# Mutations in a minibinder against an LLM class flavin-dependent oxidoreductase

A glutamate on a β-strand, paired with binder arginines in the starting complex, marked the site on this target, an LLM class flavin-dependent oxidoreductase from Actinomycetes. All structures were computed, and every statement about binding is a prediction from a modelled interface, not a measurement.

Target sequence: MAARSLLAKQTATLDRMSGGRFVFGVGIGGRADDHRAAGVPVSQRGRILDAQLGDLRRIWAGQAYRQSLIGPAPATVGGPRVLIGGFAPAALSRVARFADGFLCAAPLTWAGRLVGTVRDQWAEAGRPGRPRLVCQINVAIGPASVIDRARQAIGSYYAFVDRPDHRPGPITDPVRLAETVAAYREFGADELMLYCWADDPHQVEALAPLLTAGPAISPGTP

Starting binder, 63 residues: MPFDIDDLRDEDLAARGRLVAFYDADEDRIVQVLLADEDNREALPILDRGRDIFVLRVPFREE

This is the structural model for those sequences.
């Protein structure tokens, strides 16, 4: 109860203070290893998350929660945009049920199947349009020492994952990165998030041109 | 320690750009908050505490 009230207040506050520019990302590990580490069975964690998401939507809409109104209200009507991530079928099904879009961390080699599933479920649920697709990749640009530290950090971060087809990167070559960004655009992503695993100032300088020089789809204009 | 929104500075929250928070259902808390504009220079990297991670966003289509 208190955690759901707190989360609703936090997210509404972020939405108001950002002037409606807030996006709420939600995940449980779509991987069994995440749930095993938490000590909660996958089916139980999914049920808990479904209830939390339903409660958040009601609270954001101004409905009473346990006979109390939870403030403040978000600036965005109906609450902030919600993106849901995961790999398992249960995680994908939550996108059409609770979200505005999908956070896809899968590499392009198998992202198509996940996105296809999400889009089919979206249409089956009668949702208009298509779910927003936000993809993410790991990058580290710079000297060999920067790249080696990034690989070690990424390896440590994903150490609990035992999946032979999991290739978390990083992408280390600027030409390859530009090609990858273009590939995600052609794939149909609405946005690509670059997780930059280096604290080297040259990292920012190397990546900045991709943010300003790349071909962008103008807002509302084909 | 759970993420605390009060750790964000008021000027970061009042700013420009997009704000993204990631909720981890297993930990039942917000684990990452990003404040990013087209330069992505003010991202707040709280993913996996103690790691210096920046997130740069490449939009292809507006919401």

The binder's first strand formed backbone hydrogen bonds with target Arg21 to Gly27, and its fourth strand and flanking loops did so with target Asp190 to Cys196, the stretch containing that glutamate, Glu191. Each design was made from the current lead and compared with it. All mutations were in the binder.

## 1. Phe22Trp and Leu34Glu

Phe22Trp with Leu34Glu was predicted to improve binding and became the current lead. On the first strand, the larger indole kept the contacts with target Gly25 and Leu103 and also reached Val26 and Ile28. On the second strand, Glu34 packed against and hydrogen-bonded to target Tyr195, where leucine had made no stable contact. Either mutation could have contributed.

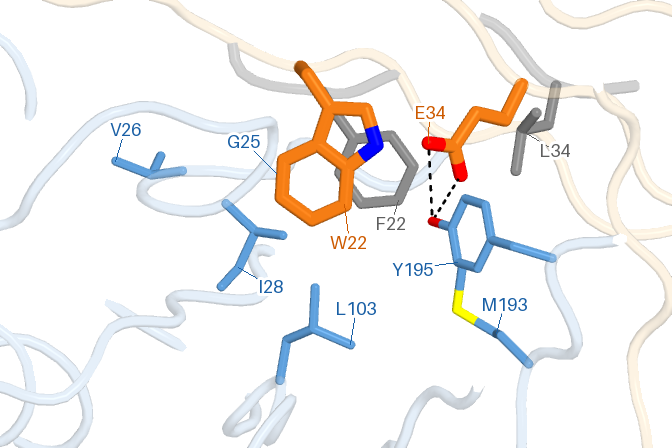
Phe22Trp and Leu34Glu near target Gly25, Val26, Ile28, Leu103 and Tyr195, with old side chains gray, new ones orange and target residues blue. Only one of the repeated predictions is pictured each time, with dashes for its possible hydrogen bonds; the text goes by what most predictions agree on, which may be fewer bonds.

## 2. Asp10Asn, Ala15Val and Val58Leu

This combination scored far below the current lead and yielded no reliable complex. Binder Asp10 had only grazed target Met17, and Ala15 had made a backbone hydrogen bond to Arg21. Binder Val58 had paired with target Leu192 and touched Leu211. Leucine may have crowded that strand position, but its effect was not isolated.

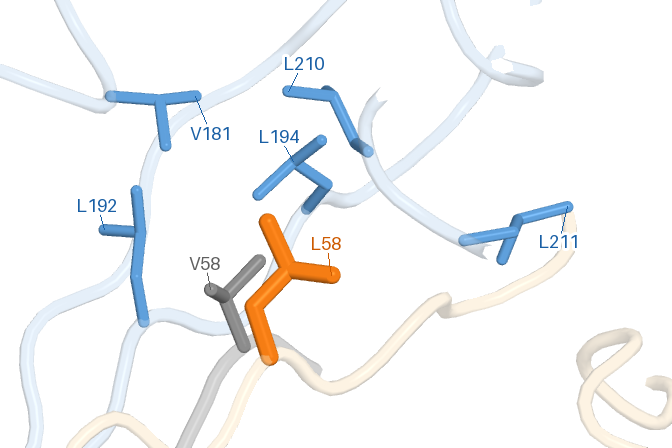
Val58Leu among target Val181, Leu192, Leu194, Leu210 and Leu211.

## 3. Phe60Trp

Predicted binding was essentially unchanged by Phe60Trp, which was not kept. Both rings, in the binder's C-terminal loop, lay against target Val181, Tyr184, Arg185 and Ala189 to Leu192, and the backbone bond to Asp190 persisted. The pocket apparently accepted either aromatic residue.

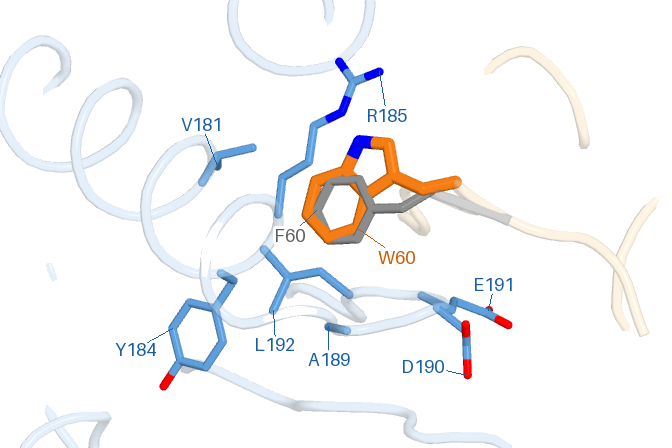
Phe60Trp beside target Val181, Tyr184, Arg185 and Ala189 to Leu192.

## 4. Trp22Phe and Phe54Thr

Trp22Phe with Phe54Thr was predicted to bind more weakly and was dropped. Restoring phenylalanine at binder position 22 gave up target Val26 and Ile28. In the loop before the fourth strand, Thr54 kept the backbone bond to target Cys196 but lost the ring's packing against Cys196, Gln203 and Val204. Both mutations removed contact surface, so the loss could not be assigned to one.

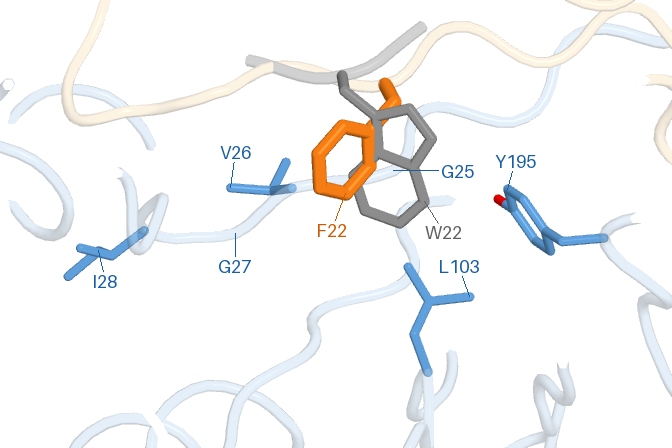
Trp22Phe near target Gly25, Val26, Ile28 and Leu103.

## 5. Arg18Thr

Arg18Thr was inferior by the score, and arginine stayed. Threonine still touched target Val23 from the first strand, but the salt bridge to Glu191 disappeared. That ion pair seemingly outweighed any repulsion between binder Arg18 and the nearby target Arg81 and Arg132.

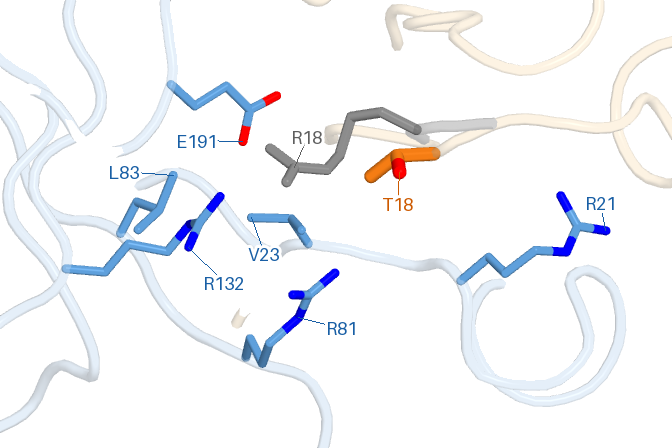
Arg18Thr near target Val23, Arg81, Arg132 and Glu191.

## 6. Leu13Val, Leu19Arg and Ala43Gly

Predicted binding was greatly reduced by these mutations, and the binder could not be placed with confidence. Its loop residue Leu13 had rested on target Leu14 and Met17, Leu19 on Phe22, and Ala43 only lightly on Pro201 and Val204. A charge facing Phe22 was a plausible cause, although a shorter side chain at 13 or a flexible glycine in the third strand could also have mattered.

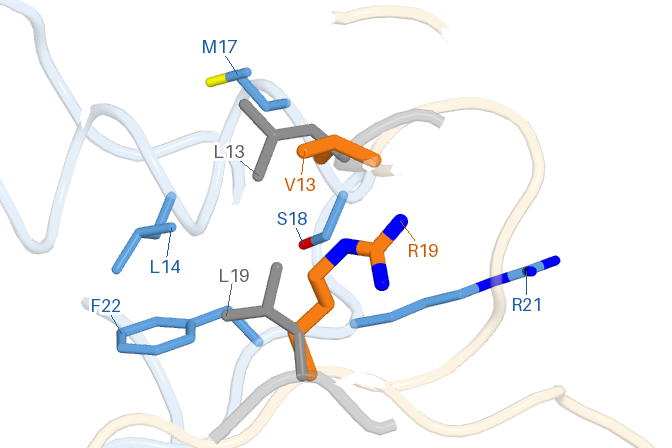
Leu19Arg and Leu13Val near target Leu14, Met17, Ser18, Arg21 and Phe22.

## 7. Ile5Leu, Glu34Lys and Glu63Asp

These mutations together scored far below the current lead, with no dependable binding mode. Binder Ile5 had touched target Gln10 and Leu14, Glu34 had bonded to Tyr195, and the terminal Glu63 had formed salt bridges with Arg81 and Arg132. Lysine reversed a charge and aspartate shortened the reach toward the arginines, but the responsible change remained unknown.

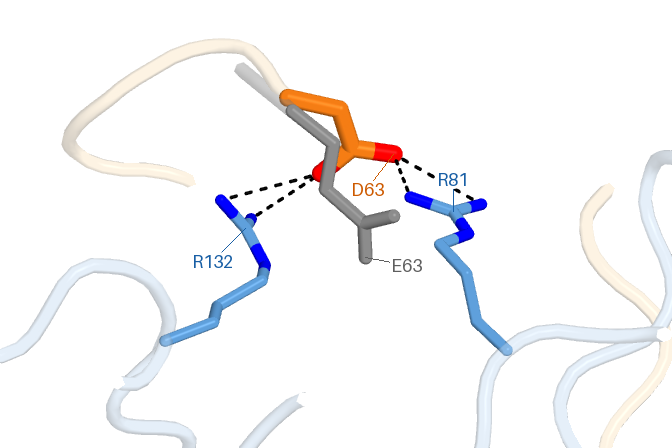
Glu63Asp beside target Arg81 and Arg132.

## 8. Leu13Tyr and Leu19Phe

Leu13Tyr with Leu19Phe was predicted to impair binding severely and gave no trustworthy complex. The binder leucines had lain against target Leu14, Met17 and Phe22. Both replacements offered nonpolar rings, which suggested that size or shape mattered for at least one of these positions.

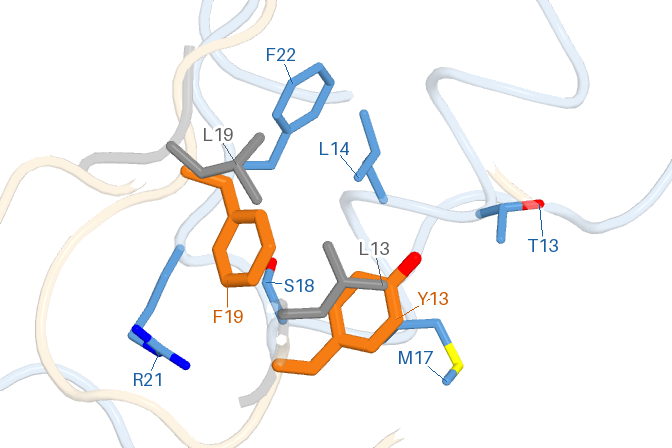
Leu19Phe and Leu13Tyr near target Leu14, Met17, Ser18 and Phe22.

## 9. Ile5Val and Pro59Leu

Ile5Val with Pro59Leu scored above the current lead and replaced it. In the binder's N-terminal loop, valine preserved the contacts with target Gln10 and Leu14. Leu59 packed against target Glu191, which proline had hardly reached. Removing proline may also have suited the fourth strand's geometry, though neither mutation was tested alone.

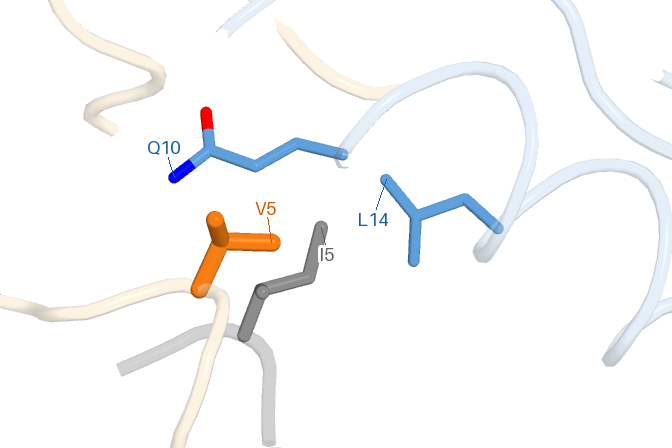
Ile5Val beside target Gln10 and Leu14.

## 10. Ile30Ala

Ile30Ala alone was far inferior by the score, and no convincing complex emerged. Isoleucine on the binder's second strand had covered Leu7 of the target's N-terminal helix. A methyl group was probably too small to fill that hydrophobic space.

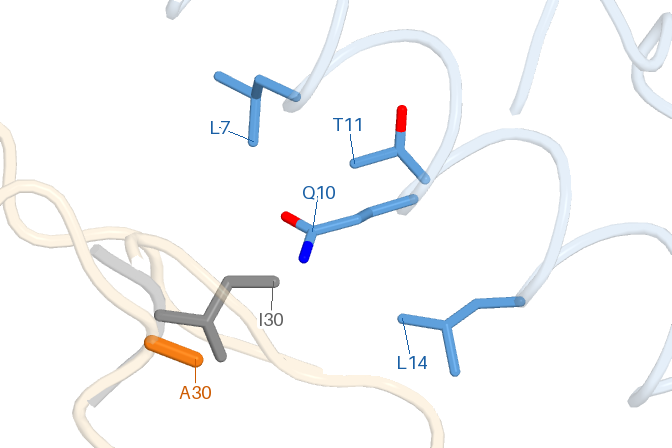
Ile30Ala near target Leu7, Gln10, Thr11 and Leu14.

## 11. Glu42Ile, Phe54Thr and Phe60Trp

This design was predicted to bind more tightly and became the current lead. On the third strand, Ile42 packed against target Leu211, whereas glutamate had merely brushed Val204. Thr54 again kept only its backbone bond to target Cys196, and Trp60 occupied the same pocket as phenylalanine. Since Phe60Trp had been neutral earlier, the new nonpolar contact at 42 was a plausible source of the gain, but it was not isolated.

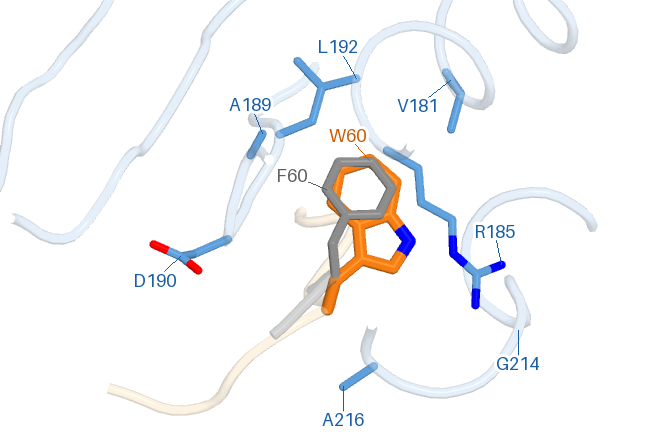
Phe60Trp near target Val181, Arg185, Ala189, Asp190 and Leu192.

## 12. Leu19Glu

Leu19Glu scored far below the current lead and was discarded. Glutamate gained a salt bridge to target Arg21 and still touched Ser18 and Phe22, but lost the Leu14 contact and the backbone bond to Arg21. The ion pair probably could not repay placing a charge against nonpolar surface. Together with the arginine and phenylalanine designs, this suggested a preference for a medium aliphatic side chain.

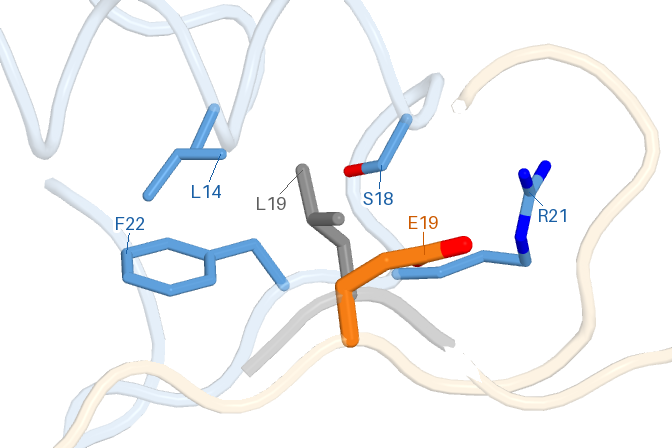
Leu19Glu among target Leu14, Ser18, Arg21 and Phe22.

## 13. Gly17Trp, Glu62Tyr and Glu63Ile

These mutations were predicted to impair binding greatly, leaving the binder's placement uncertain. Binder Gly17 had made a backbone hydrogen bond to target Arg21, while Glu62 and Glu63 had contacted Arg132. Bulk at the start of the first strand, or lost negative charge beside an arginine, might have been responsible.

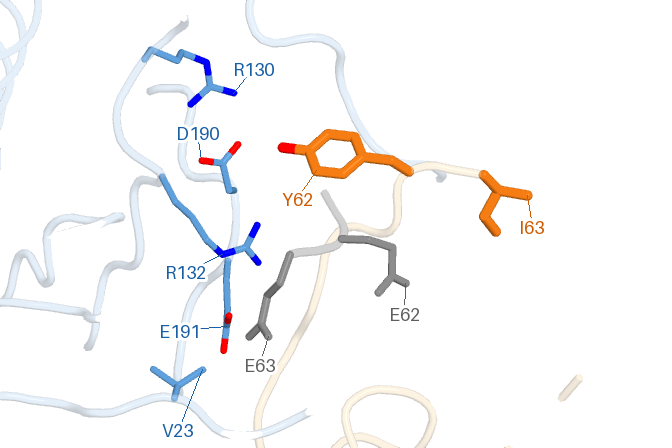
Glu62Tyr and Glu63Ile, laid onto the earlier design's pose, near target Arg130, Arg132, Asp190 and Glu191.

## 14. Arg16Asn

Predicted binding was improved by Arg16Asn, which was carried forward. This binder loop residue lost its backbone hydrogen bond to target Arg21 and retained only slight contact. Elsewhere, binder Asp6 engaged target Gln10, and binder Arg51 met target Trp197. Removing a positive charge near Arg21 may have helped, but the local contacts did not explain the gain.

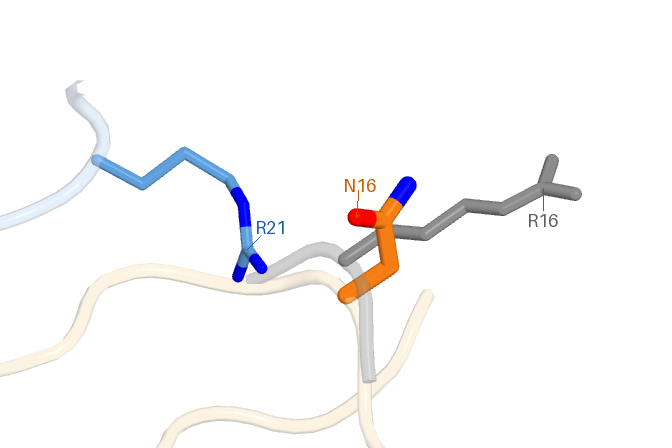
Arg16Asn beside target Arg21.

## 15. Glu34Lys and Arg49Glu

Glu34Lys with Arg49Glu was predicted to bind more weakly and was not retained. Binder Glu34 by then only skimmed target Tyr195, and lysine made no lasting contact. Loop position 49 made none with either side chain. Direct contacts left the decline unexplained, although both designs containing Lys34 had scored below their leads.

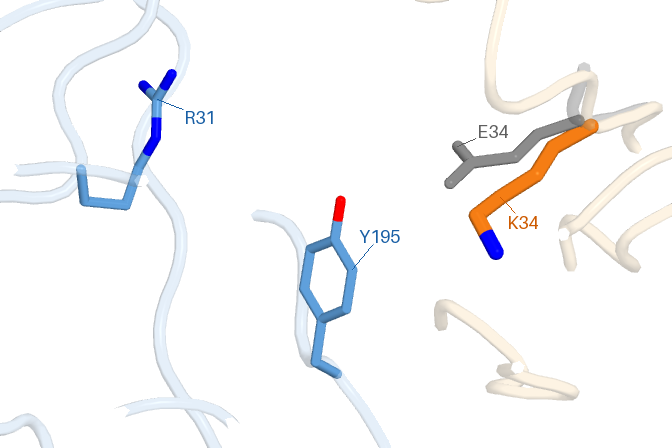
Glu34Lys near target Arg31 and Tyr195.

## 16. Arg41Trp and Arg61Lys

This pair was far inferior by the score and produced no credible complex. Binder Arg41 had lain at the fringe of target Leu211. Binder Arg61 had formed a salt bridge and a backbone bond with target Asp190, plus a backbone bond to Arg132. Lysine kept the charge without the guanidinium's hydrogen-bonding geometry, but the bulky tryptophan could equally have been the cause.

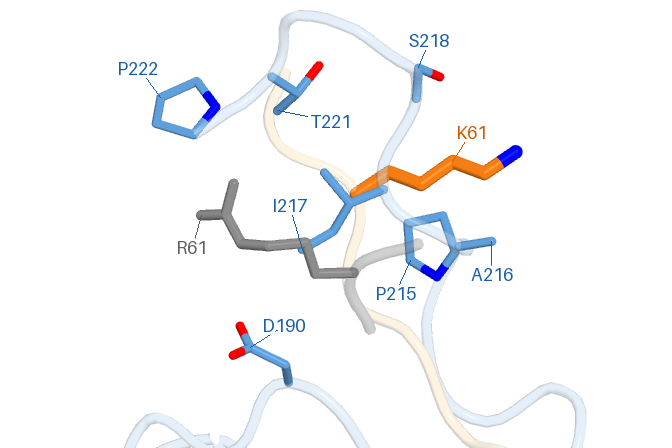
Arg61Lys, laid onto the earlier design's pose, near target Asp190, Pro215, Ala216 and Ile217.

## 17. Ile30Ala

Applied to the newer lead, Ile30Ala again scored far below it and was rejected. This time a complex was modelled, in which alanine lost target Leu7 and made no other stable contact. Binder Asp6 also released target Gln10. The repeated result supported a need for hydrophobic bulk at position 30.

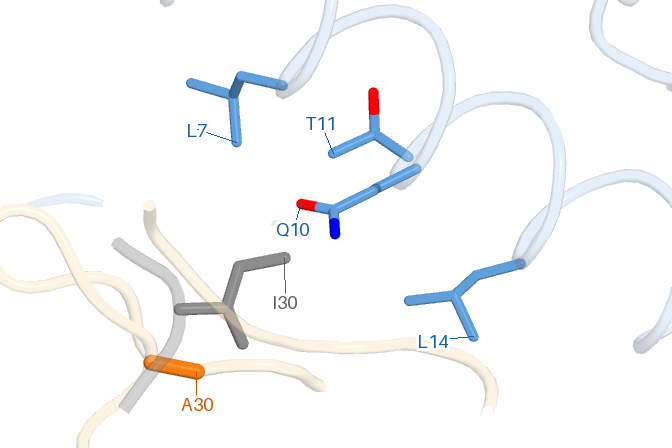
Ile30Ala beside target Leu7, Gln10, Thr11 and Leu14.

## The final design and what the target favored

Design 14 was the best overall. It scored far above the starting binder, had a confidently predicted interface, and carried Ile5Val, Arg16Asn, Phe22Trp, Leu34Glu, Glu42Ile, Phe54Thr, Pro59Leu and Phe60Trp.

Final sequence: MPFDVDDLRDEDLAANGRLVAWYDADEDRIVQVELADEDNRIALPILDRGRDITVLRVLWREE

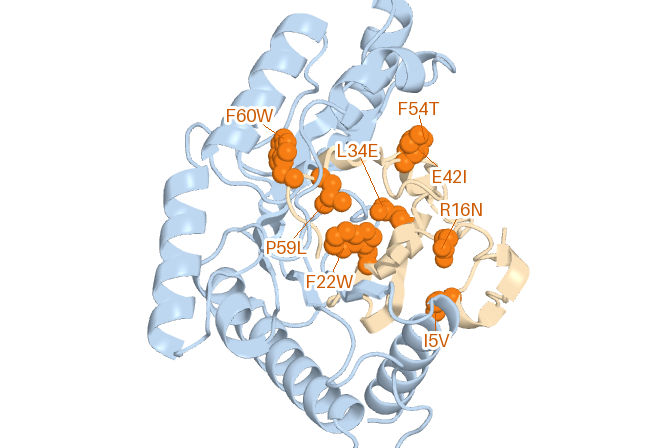
The whole final complex, with the target pale blue, the binder pale orange and side chains that differ from the start as orange spheres.

The predictions favored a binder that paired its backbone with both target strands, through positions 19 to 23 and 54 to 61, and covered the adjoining nonpolar surface. Single mutations gave the clearest preferences: isoleucine at 30 over target Leu7, leucine at 19 against target Leu14 and Phe22, arginine at 18 opposite target Glu191, and asparagine over arginine at 16. The pocket by target Val181 and Tyr184 took phenylalanine or tryptophan at 60.

Combined mutations gave weaker support to tryptophan at 22 over target Gly25 and Leu103, isoleucine at 42 against target Leu211, leucine at 59 and glutamate at 34. The best model also retained Leu13 against target Met17, Arg61 paired with target Asp190, and an acidic tail by target Arg132. The predictions argued most clearly against shrinking Ile30, placing a charge at 19, or giving up the salt bridge from Arg18.